Client: The target is an SDR family NAD(P)-dependent oxidoreductase from Actinomycetes, possibly just one domain: MSRTYLITGAASGIGKATATRLKAQGHTVIGADLGDADIVTDLATPEGRAHLVQRAGELSGGRLDAVIAGAGLAGFEPRA

My starting antibody Fv is: VH: EVQLQQPGPVLVKPGASVRMSCKASGYTFTKGYMNWVKQSHGKSLEWIGIIVPRSDLTKYNQKFKGKATLTVDTSSSTAYMELNSLTSEDSAVYYCTRLGYSEYYSYGLHYWGQGTSVTVSS VL: DVVLTQTPLSLPVNIGDQASISCKSTKSLVFGDGYNSLDWYLQKPGQSPQLLIYLASKRASGVPDRFSGSGSGTDFTLKISRVEAEDLGVYYCFQSLGTSTFGSGTKLEIK

Modelled complex:
């Protein structure tokens, strides 16, 4: 039925498009970004990564089917 | 300045449903997560679930799946919880509470409504 | 589910005493790079709960520095260095790693 995805870089570009496509296919999508997202966090910092882990864990019930790095899916150089 | 306004006490019959509101002000409603908590008389607090207003994502404590339904109306900055098939075990005070102090790196349930007392008369 | 066990369940004190409350978890509450998902709340009579401590040791805004939290993993402690009358009520620990749960409560009372 439905799978649960965590998508980083979800506020723009390929990450946003991927999130929209997966939602249209009936999947649950948890988006994370500094911008407009379900989890607003700065993944460049340890505090931001801890925030992501706790919120994504809570929202998914500790169970994710996939994690997608939206910026890295642009097909060039992934953002770290 | 953040406020969560809940209605006063309600009396309901067994078997009925009740929907209670939590009207938020003082922050951007779509950026705060809303939690709901039950407190039966003389007992500890129980976490019911969380809703993300931006996307309607919900997560429920398994004990409350099928009992509670969380929704939001972003146009009125209001969160709702509906309890169905009420019994005397549902008599309690129900709180809405917002996760975090600000819109960034939010931990802890910093803001609480005053609670709605639900009494199910048998 | 994660169970939080608080001790003592009732803690009588005199004003000015130090108070110490324990919360023990059936599972480790560590996440990320060593953070601990444990909060402390105070519920004064007739009031909603209020946050005191989050991430095991961080005081919420406006909380006096006589409140301190410590611990890691499964064992956590809330301390009040000098109890004041406004500190009376029931204290709850709370975890939000996975399905969130509250502890059973510790009533802080005068005597």
């Amino acid at each position: 039925m439905s799978r649960t995805y965590l998508i980083t870089g979800a506020a723009s570009g390929i990450g946003k498009a991927t999130a929209t496509r997966l939602k249209a296919q009936g999947h649950t999508v948890i988006g994370a970004d500094l911008g407009d997202a379900d989890i607003v966090t700065d993944l460049a910092t340890p505090e931001g990564r801890a925030h992501l882990v706790q919120r994504a864990g809570e929202l998914s019930g500790g169970r994710l089917d996939a994690v997608i790095a939206g910026a890295g899916l642009a097909g060039f150089e992934p953002r770290a | 300045e953040v406020q969560l306004q809940q209605p006063g006490p309600v009396l309901v019959k067994p078997g009925a449903s009740v929907r209670m509101s939590c009207k938020a002000s003082g922050y951007t409603f779509t950026k705060g997560y809303m939690n709901w908590v039950k407190q039966s008389h003389g007992k500890s607090l129980e976490w019911i679930g969380i809703i993300v207003p931006r996307s309607d994502l919900t997560k429920y404590n398994q004990k409350f799946k099928g009992k509670a339904t969380l929704t939001v109306d972003t146009s009125s900055s209001t969160a709702y919880m509906e309890l169905n098939s009420l019994t005397s075990e549902d008599s309690a005070v129900y709180y809405c509470t917002r996760l975090g102090y600000s819109e960034y790196y939010s931990y802890g349930l910093h803001y609480w409504g005053q609670g709605t007392s639900v009494t199910v008369s048998s | 589910d994660v169970v939080l066990t608080q001790t003592p369940l009732s803690l009588p004190v005199n004003i000015g005493d130090q108070a110490s409350i324990s919360c023990k978890s059936t599972k480790s509450l560590v996440f990320g790079d060593g953070y601990n998902s444990l909060d402390w709340y105070l519920q004064k009579p007739g009031q909603s709960p209020q946050l005191l401590i989050y991430l095991a040791s961080k005081r919420a805004s406006g909380v006096p520095d006589r409140f301190s939290g410590s611990g890691s993993g499964t064992d956590f402690t809330l301390k009040i260095s000098r109890v004041e009358a406004e500190d009376l009520g029931v204290y709850y620990c709370f975890q939000s790693l996975g399905t969130s749960t509250f502890g059973s409560g510790t009533k802080l009372e005068i005597k």

Where is the site?

Consultant: It spans a helical stretch from P46 to S60, the strands T28–I30 and I39–T41, and loops including the acidic D36–D38. H: and L: mark the antibody's heavy and light chains, target residues have no prefix, and numbering is sequential along each chain. All structures and changes in binding here are computed, not measured.

Client: What does H:R54->G do in CDR-H2?

Consultant: Computed binding goes down sharply. The arginine forms salt bridges with D36 and D38, hydrogen-bonds to the D36 backbone and rests against D36 and A37. Glycine has no side chain to offer this acidic loop, and the variant finds no reliable pose.

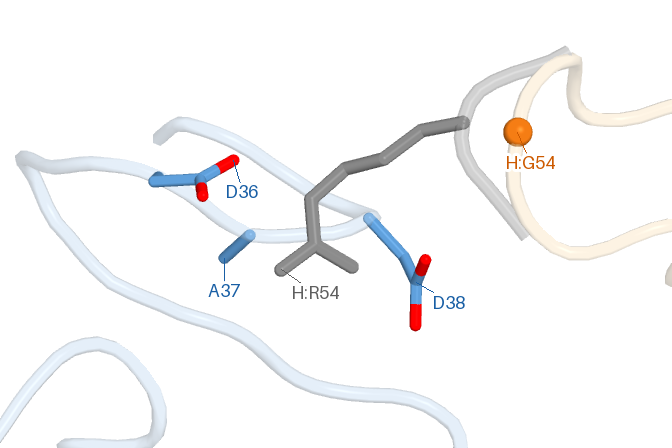
H:R54->G overlaid on the earlier pose near D36, A37 and D38, with the old side chain gray, the new residue orange and target residues blue. Dashes in these pictures mark polar contacts in a single prediction; the text goes by what most predictions agree on, which may be fewer bonds.

Client: And H:K59->L, in the same loop?

Consultant: That swap is predicted to stabilize the complex. The lysine lies against target L59 and G61, with no salt bridge. Leucine sits against S60 and G61, while H:I50 and H:L57 gain contact with target L59. Some contacts go, including the hydrogen bond from L:S37 to Q54, but an uncharged side chain probably suits this hydrophobic patch better. This becomes the best design so far.

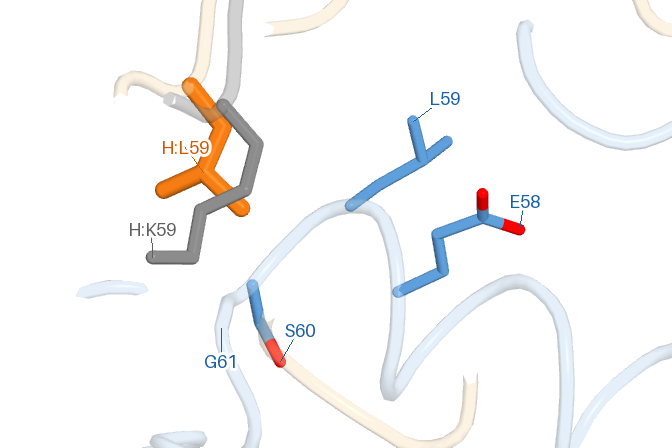
H:K59->L beside target E58, L59, S60 and G61.

Client: Building on that, what about H:Y101->A in CDR-H3?

Consultant: Computed binding falls steeply. The tyrosine covers V40, whereas alanine makes no lasting contact. H:Y104 picks up V40 and L:S37 regains its bond to Q54, apparently without compensating. The ring may also support the loop's shape, and it stays.

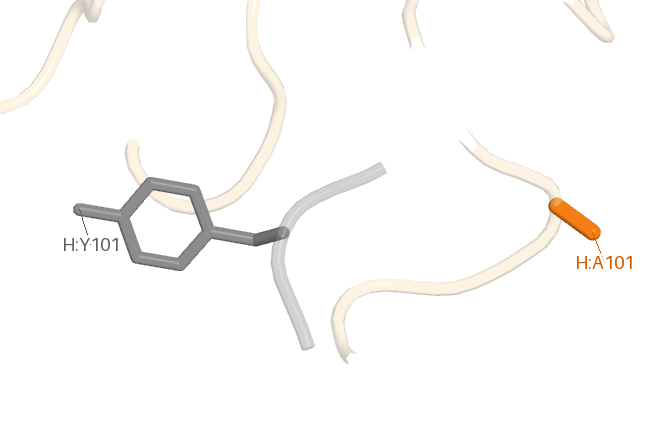
H:Y101->A with the old binder overlaid on the new pose, and no target residue near enough to draw.

Client: Next door, H:S102->N?

Consultant: It is predicted to destabilize the complex. Serine touches V40, and the larger asparagine loses steady contact with the target, although the L:S37 bond to Q54 returns. Losing V40 may be the cost in this design, so serine stays.

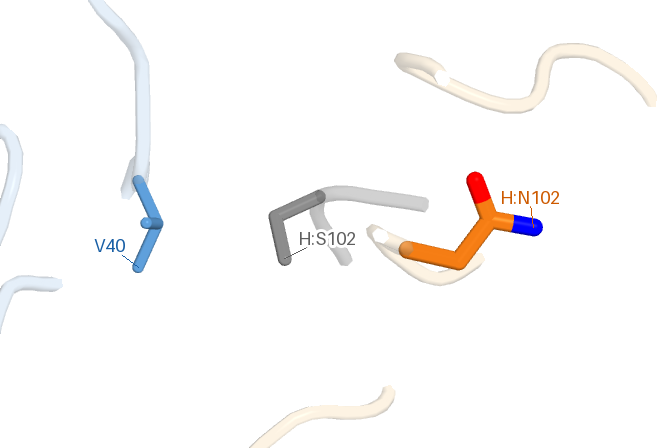
H:S102->N near V40.

Client: How does H:Y105->S fare, further along CDR-H3?

Consultant: Computed binding is essentially unchanged. The tyrosine nestles against T41, E47, G48 and H51 and hydrogen-bonds to the D42 backbone. Serine keeps none of that, and the L:S37 bond to Q54 reappears. The contacts don't explain why so large a loss is tolerated. With nothing gained overall, tyrosine remains.

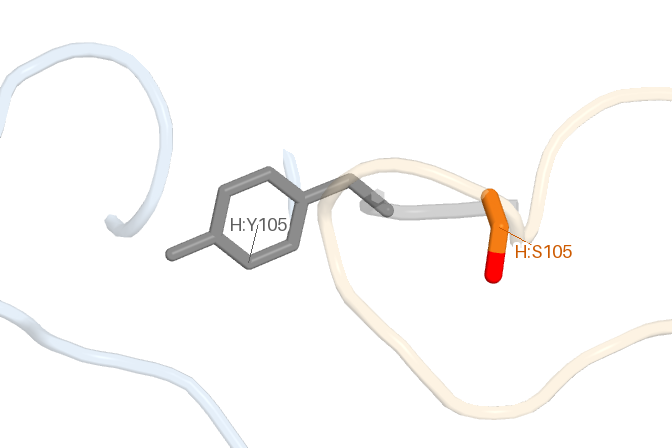
H:Y105->S with the old binder overlaid on the new pose, and no target residue within drawing range.

Client: What happens with H:L99->N, at the base of CDR-H3?

Consultant: Computed binding goes up. Leucine leans on R55, while asparagine only grazes it. Elsewhere, H:I50 gains contact with E58 and H:Y107 hydrogen-bonds to H51. A compact polar residue may sit more comfortably beside charged R55 and let its neighbors settle. This is now the best design so far.

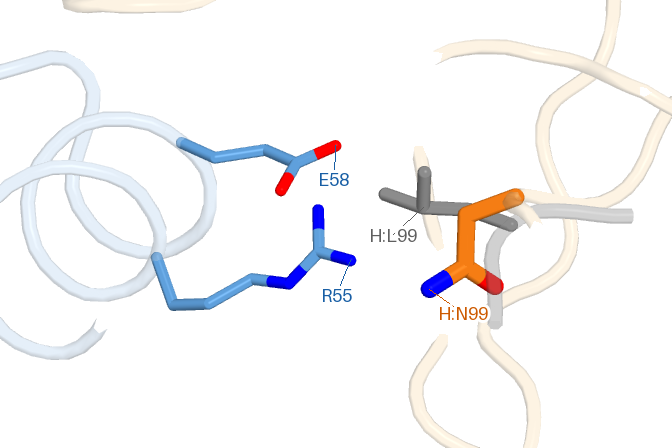
H:L99->N beside R55 and E58.

Client: And H:N99->W from there?

Consultant: The swap is predicted to destabilize the complex severely. Asparagine's light touch on R55 gives way to a variant with no dependable pose. Since both leucine and asparagine fit, the bulky indole is probably too large. Asparagine stays.

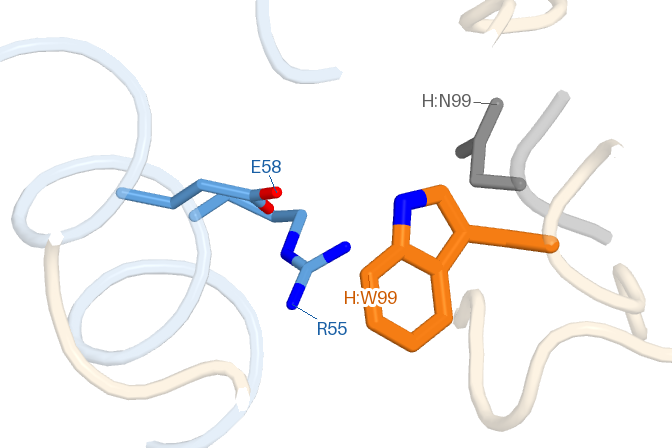
H:N99->W near R55 and E58.

Client: Back in CDR-H2, H:S55->R?

Consultant: Down goes computed binding. Serine hydrogen-bonds to D38. Arginine makes a salt bridge there and bonds to the V29 backbone, but brings its positive charge close to K23. H:L57 also loses target L59, and H:Y107 loses its bond to H51. Repulsion and those losses plausibly outweigh the salt bridge, so serine is kept.

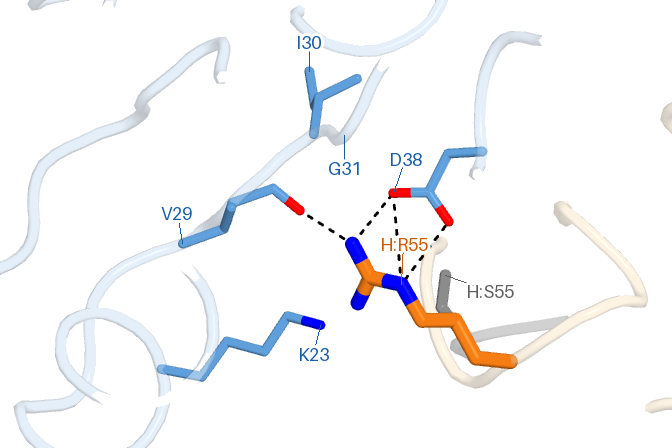
H:S55->R among K23, V29, I30, G31 and D38.

Client: In the light chain, what does L:G98->P do?

Consultant: A large drop in computed binding follows. This CDR-L3 glycine just brushes G57, E58, G61 and G62, around the helix end. With proline, no trustworthy pose emerges. Its ring restricts the backbone and may distort the loop, so the swap is left behind.

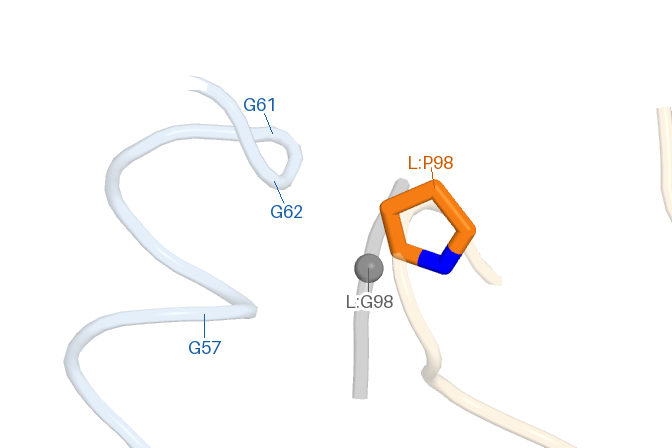
L:G98->P near G57, G61 and G62.

Client: What about H:R54->S?

Consultant: It is predicted to destabilize the complex greatly, leaving no convincing pose. Serine can hydrogen-bond, but lacks the reach and charge with which arginine pairs with D36 and D38. Together with the glycine result, that suggests arginine anchors CDR-H2, and it is retained.

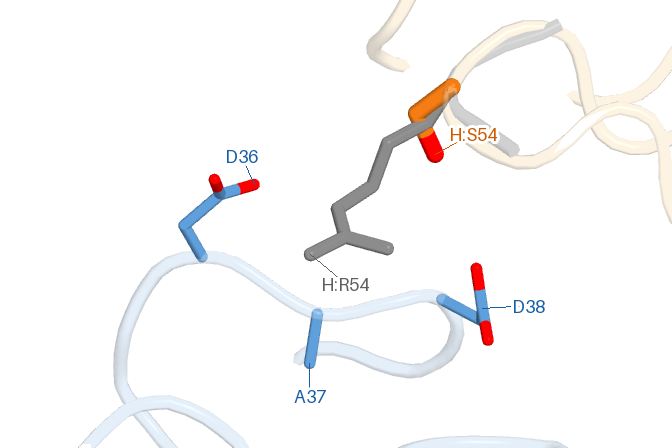
H:R54->S overlaid on the earlier pose near D36, A37 and D38.

Client: How about L:F31->W in CDR-L1?

Consultant: Computed binding goes down. Phenylalanine lies on A50 and Q54 along the helix. Tryptophan instead contacts V53 and hydrogen-bonds to its backbone, while L:S96 loses its backbone bond to Q54 and L:L97 loses touch with Q54. The larger ring seems to loosen the light chain's hold there. Phenylalanine stays.

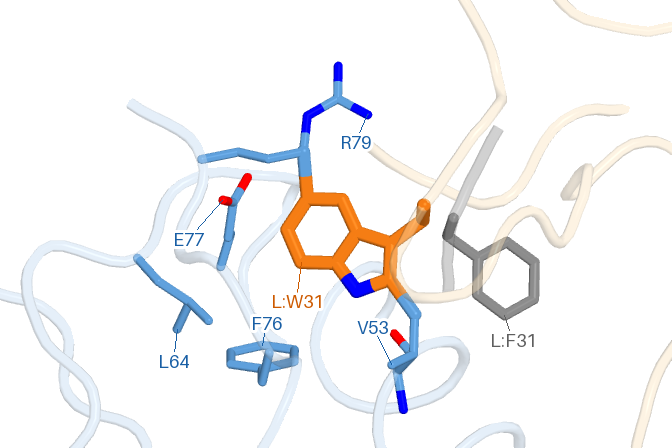
L:F31->W with the old binder overlaid on the new pose, near V53, L64, F76, E77 and R79.

Client: And L:G98->F in CDR-L3?

Consultant: Computed binding rises substantially. Like glycine, phenylalanine only skims G57, G61 and G62, and it no longer touches E58. H:V52 gains contact with D38, and H:Y107 loses its bond to H51. These small shifts don't account for the size of the gain. Perhaps phenylalanine steadies the loop in a shape that proline cannot adopt. It joins the best design so far.

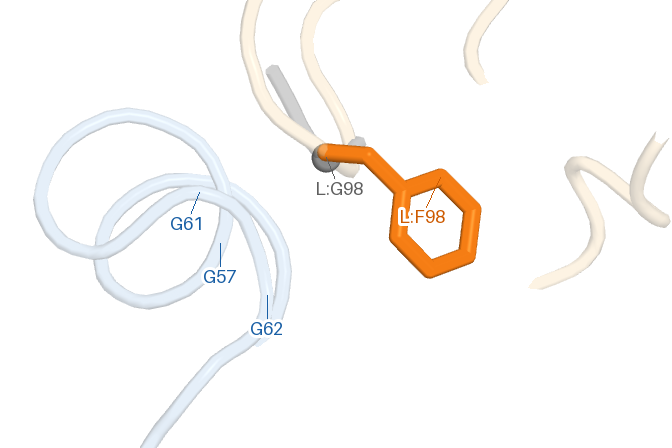
L:G98->F near G57, G61 and G62.

Client: What does H:S102->N do in this background?

Consultant: This time computed binding holds about level. Serine now has no steady target contact, and asparagine merely grazes V40. The earlier penalty may have depended on serine having a contact to lose. The swap is not adopted.

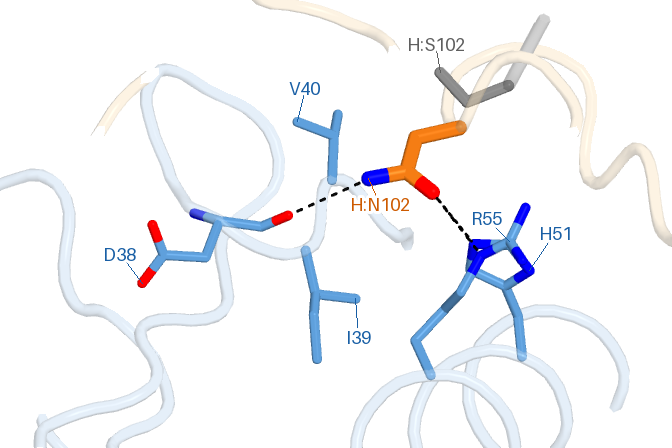
H:S102->N near D38, I39, V40, H51 and R55.

Client: And L:F31->V?

Consultant: That step is predicted to destabilize the complex strongly. Valine still touches A50 and Q54 and adds V53. H:L57 gains T28 and L:L97 gains V53, but H:V52 loses D38 and H:L59 loses target L59. The shorter side chain may shift the whole Fv. With tryptophan also unfavorable, phenylalanine appears well sized, and it remains.

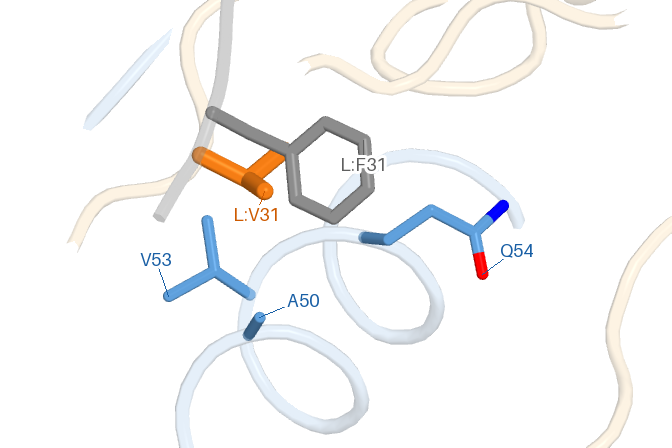
L:F31->V against A50, V53 and Q54.

Client: What about L:S96->P in CDR-L3?

Consultant: No real change in binding is predicted. Serine hydrogen-bonds to Q54 through both side chain and backbone, and makes a backbone-to-backbone bond with E58. Proline keeps the backbone bond to Q54 and still rests on E58. The other bonds seem dispensable, or perhaps are offset by a stiffer loop. Serine is kept.

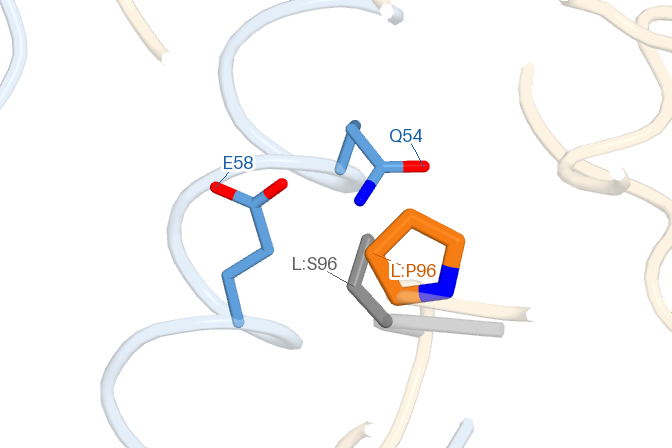
L:S96->P beside Q54 and E58.

Client: Which design comes out best overall?

Consultant: The one carrying H:K59->L + H:L99->N + L:G98->F. Its computed binding is far above the starting design's, and its interface is modelled with confidence.

Its sequence is: VH: EVQLQQPGPVLVKPGASVRMSCKASGYTFTKGYMNWVKQSHGKSLEWIGIIVPRSDLTLYNQKFKGKATLTVDTSSSTAYMELNSLTSEDSAVYYCTRNGYSEYYSYGLHYWGQGTSVTVSS VL: DVVLTQTPLSLPVNIGDQASISCKSTKSLVFGDGYNSLDWYLQKPGQSPQLLIYLASKRASGVPDRFSGSGSGTDFTLKISRVEAEDLGVYYCFQSLFTSTFGSGTKLEIK

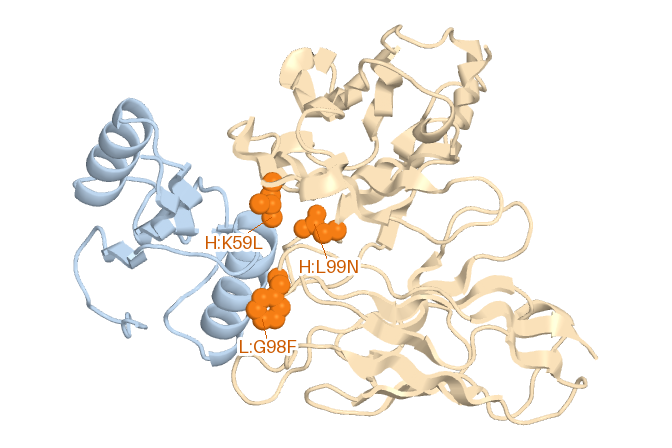
The whole final complex, target pale blue and binder pale orange, with side chains that differ from the start as orange spheres.

Client: So what does this target want from a binder?

Consultant: The predictions favor a long, positive side chain at H:R54 for the acidic loop around D36, with small, neutral H:S55 bonding to D38. They favor hydrophobic residues around target L59, supplied by H:I50, H:V52, H:L57 and H:L59. In CDR-H3 they prefer tyrosine to alanine at H:101 and compact, polar asparagine at H:99, while H:Y105 proves replaceable by serine despite its many contacts.

Along the helix, H:Y107, L:S37 and L:S96 engage Q54, and phenylalanine is favored at L:31, as it is at L:98. The predictions argue against shortening H:R54, placing arginine at H:55 near K23, crowding H:99 with tryptophan, resizing L:F31 to valine or tryptophan, and putting proline at L:98.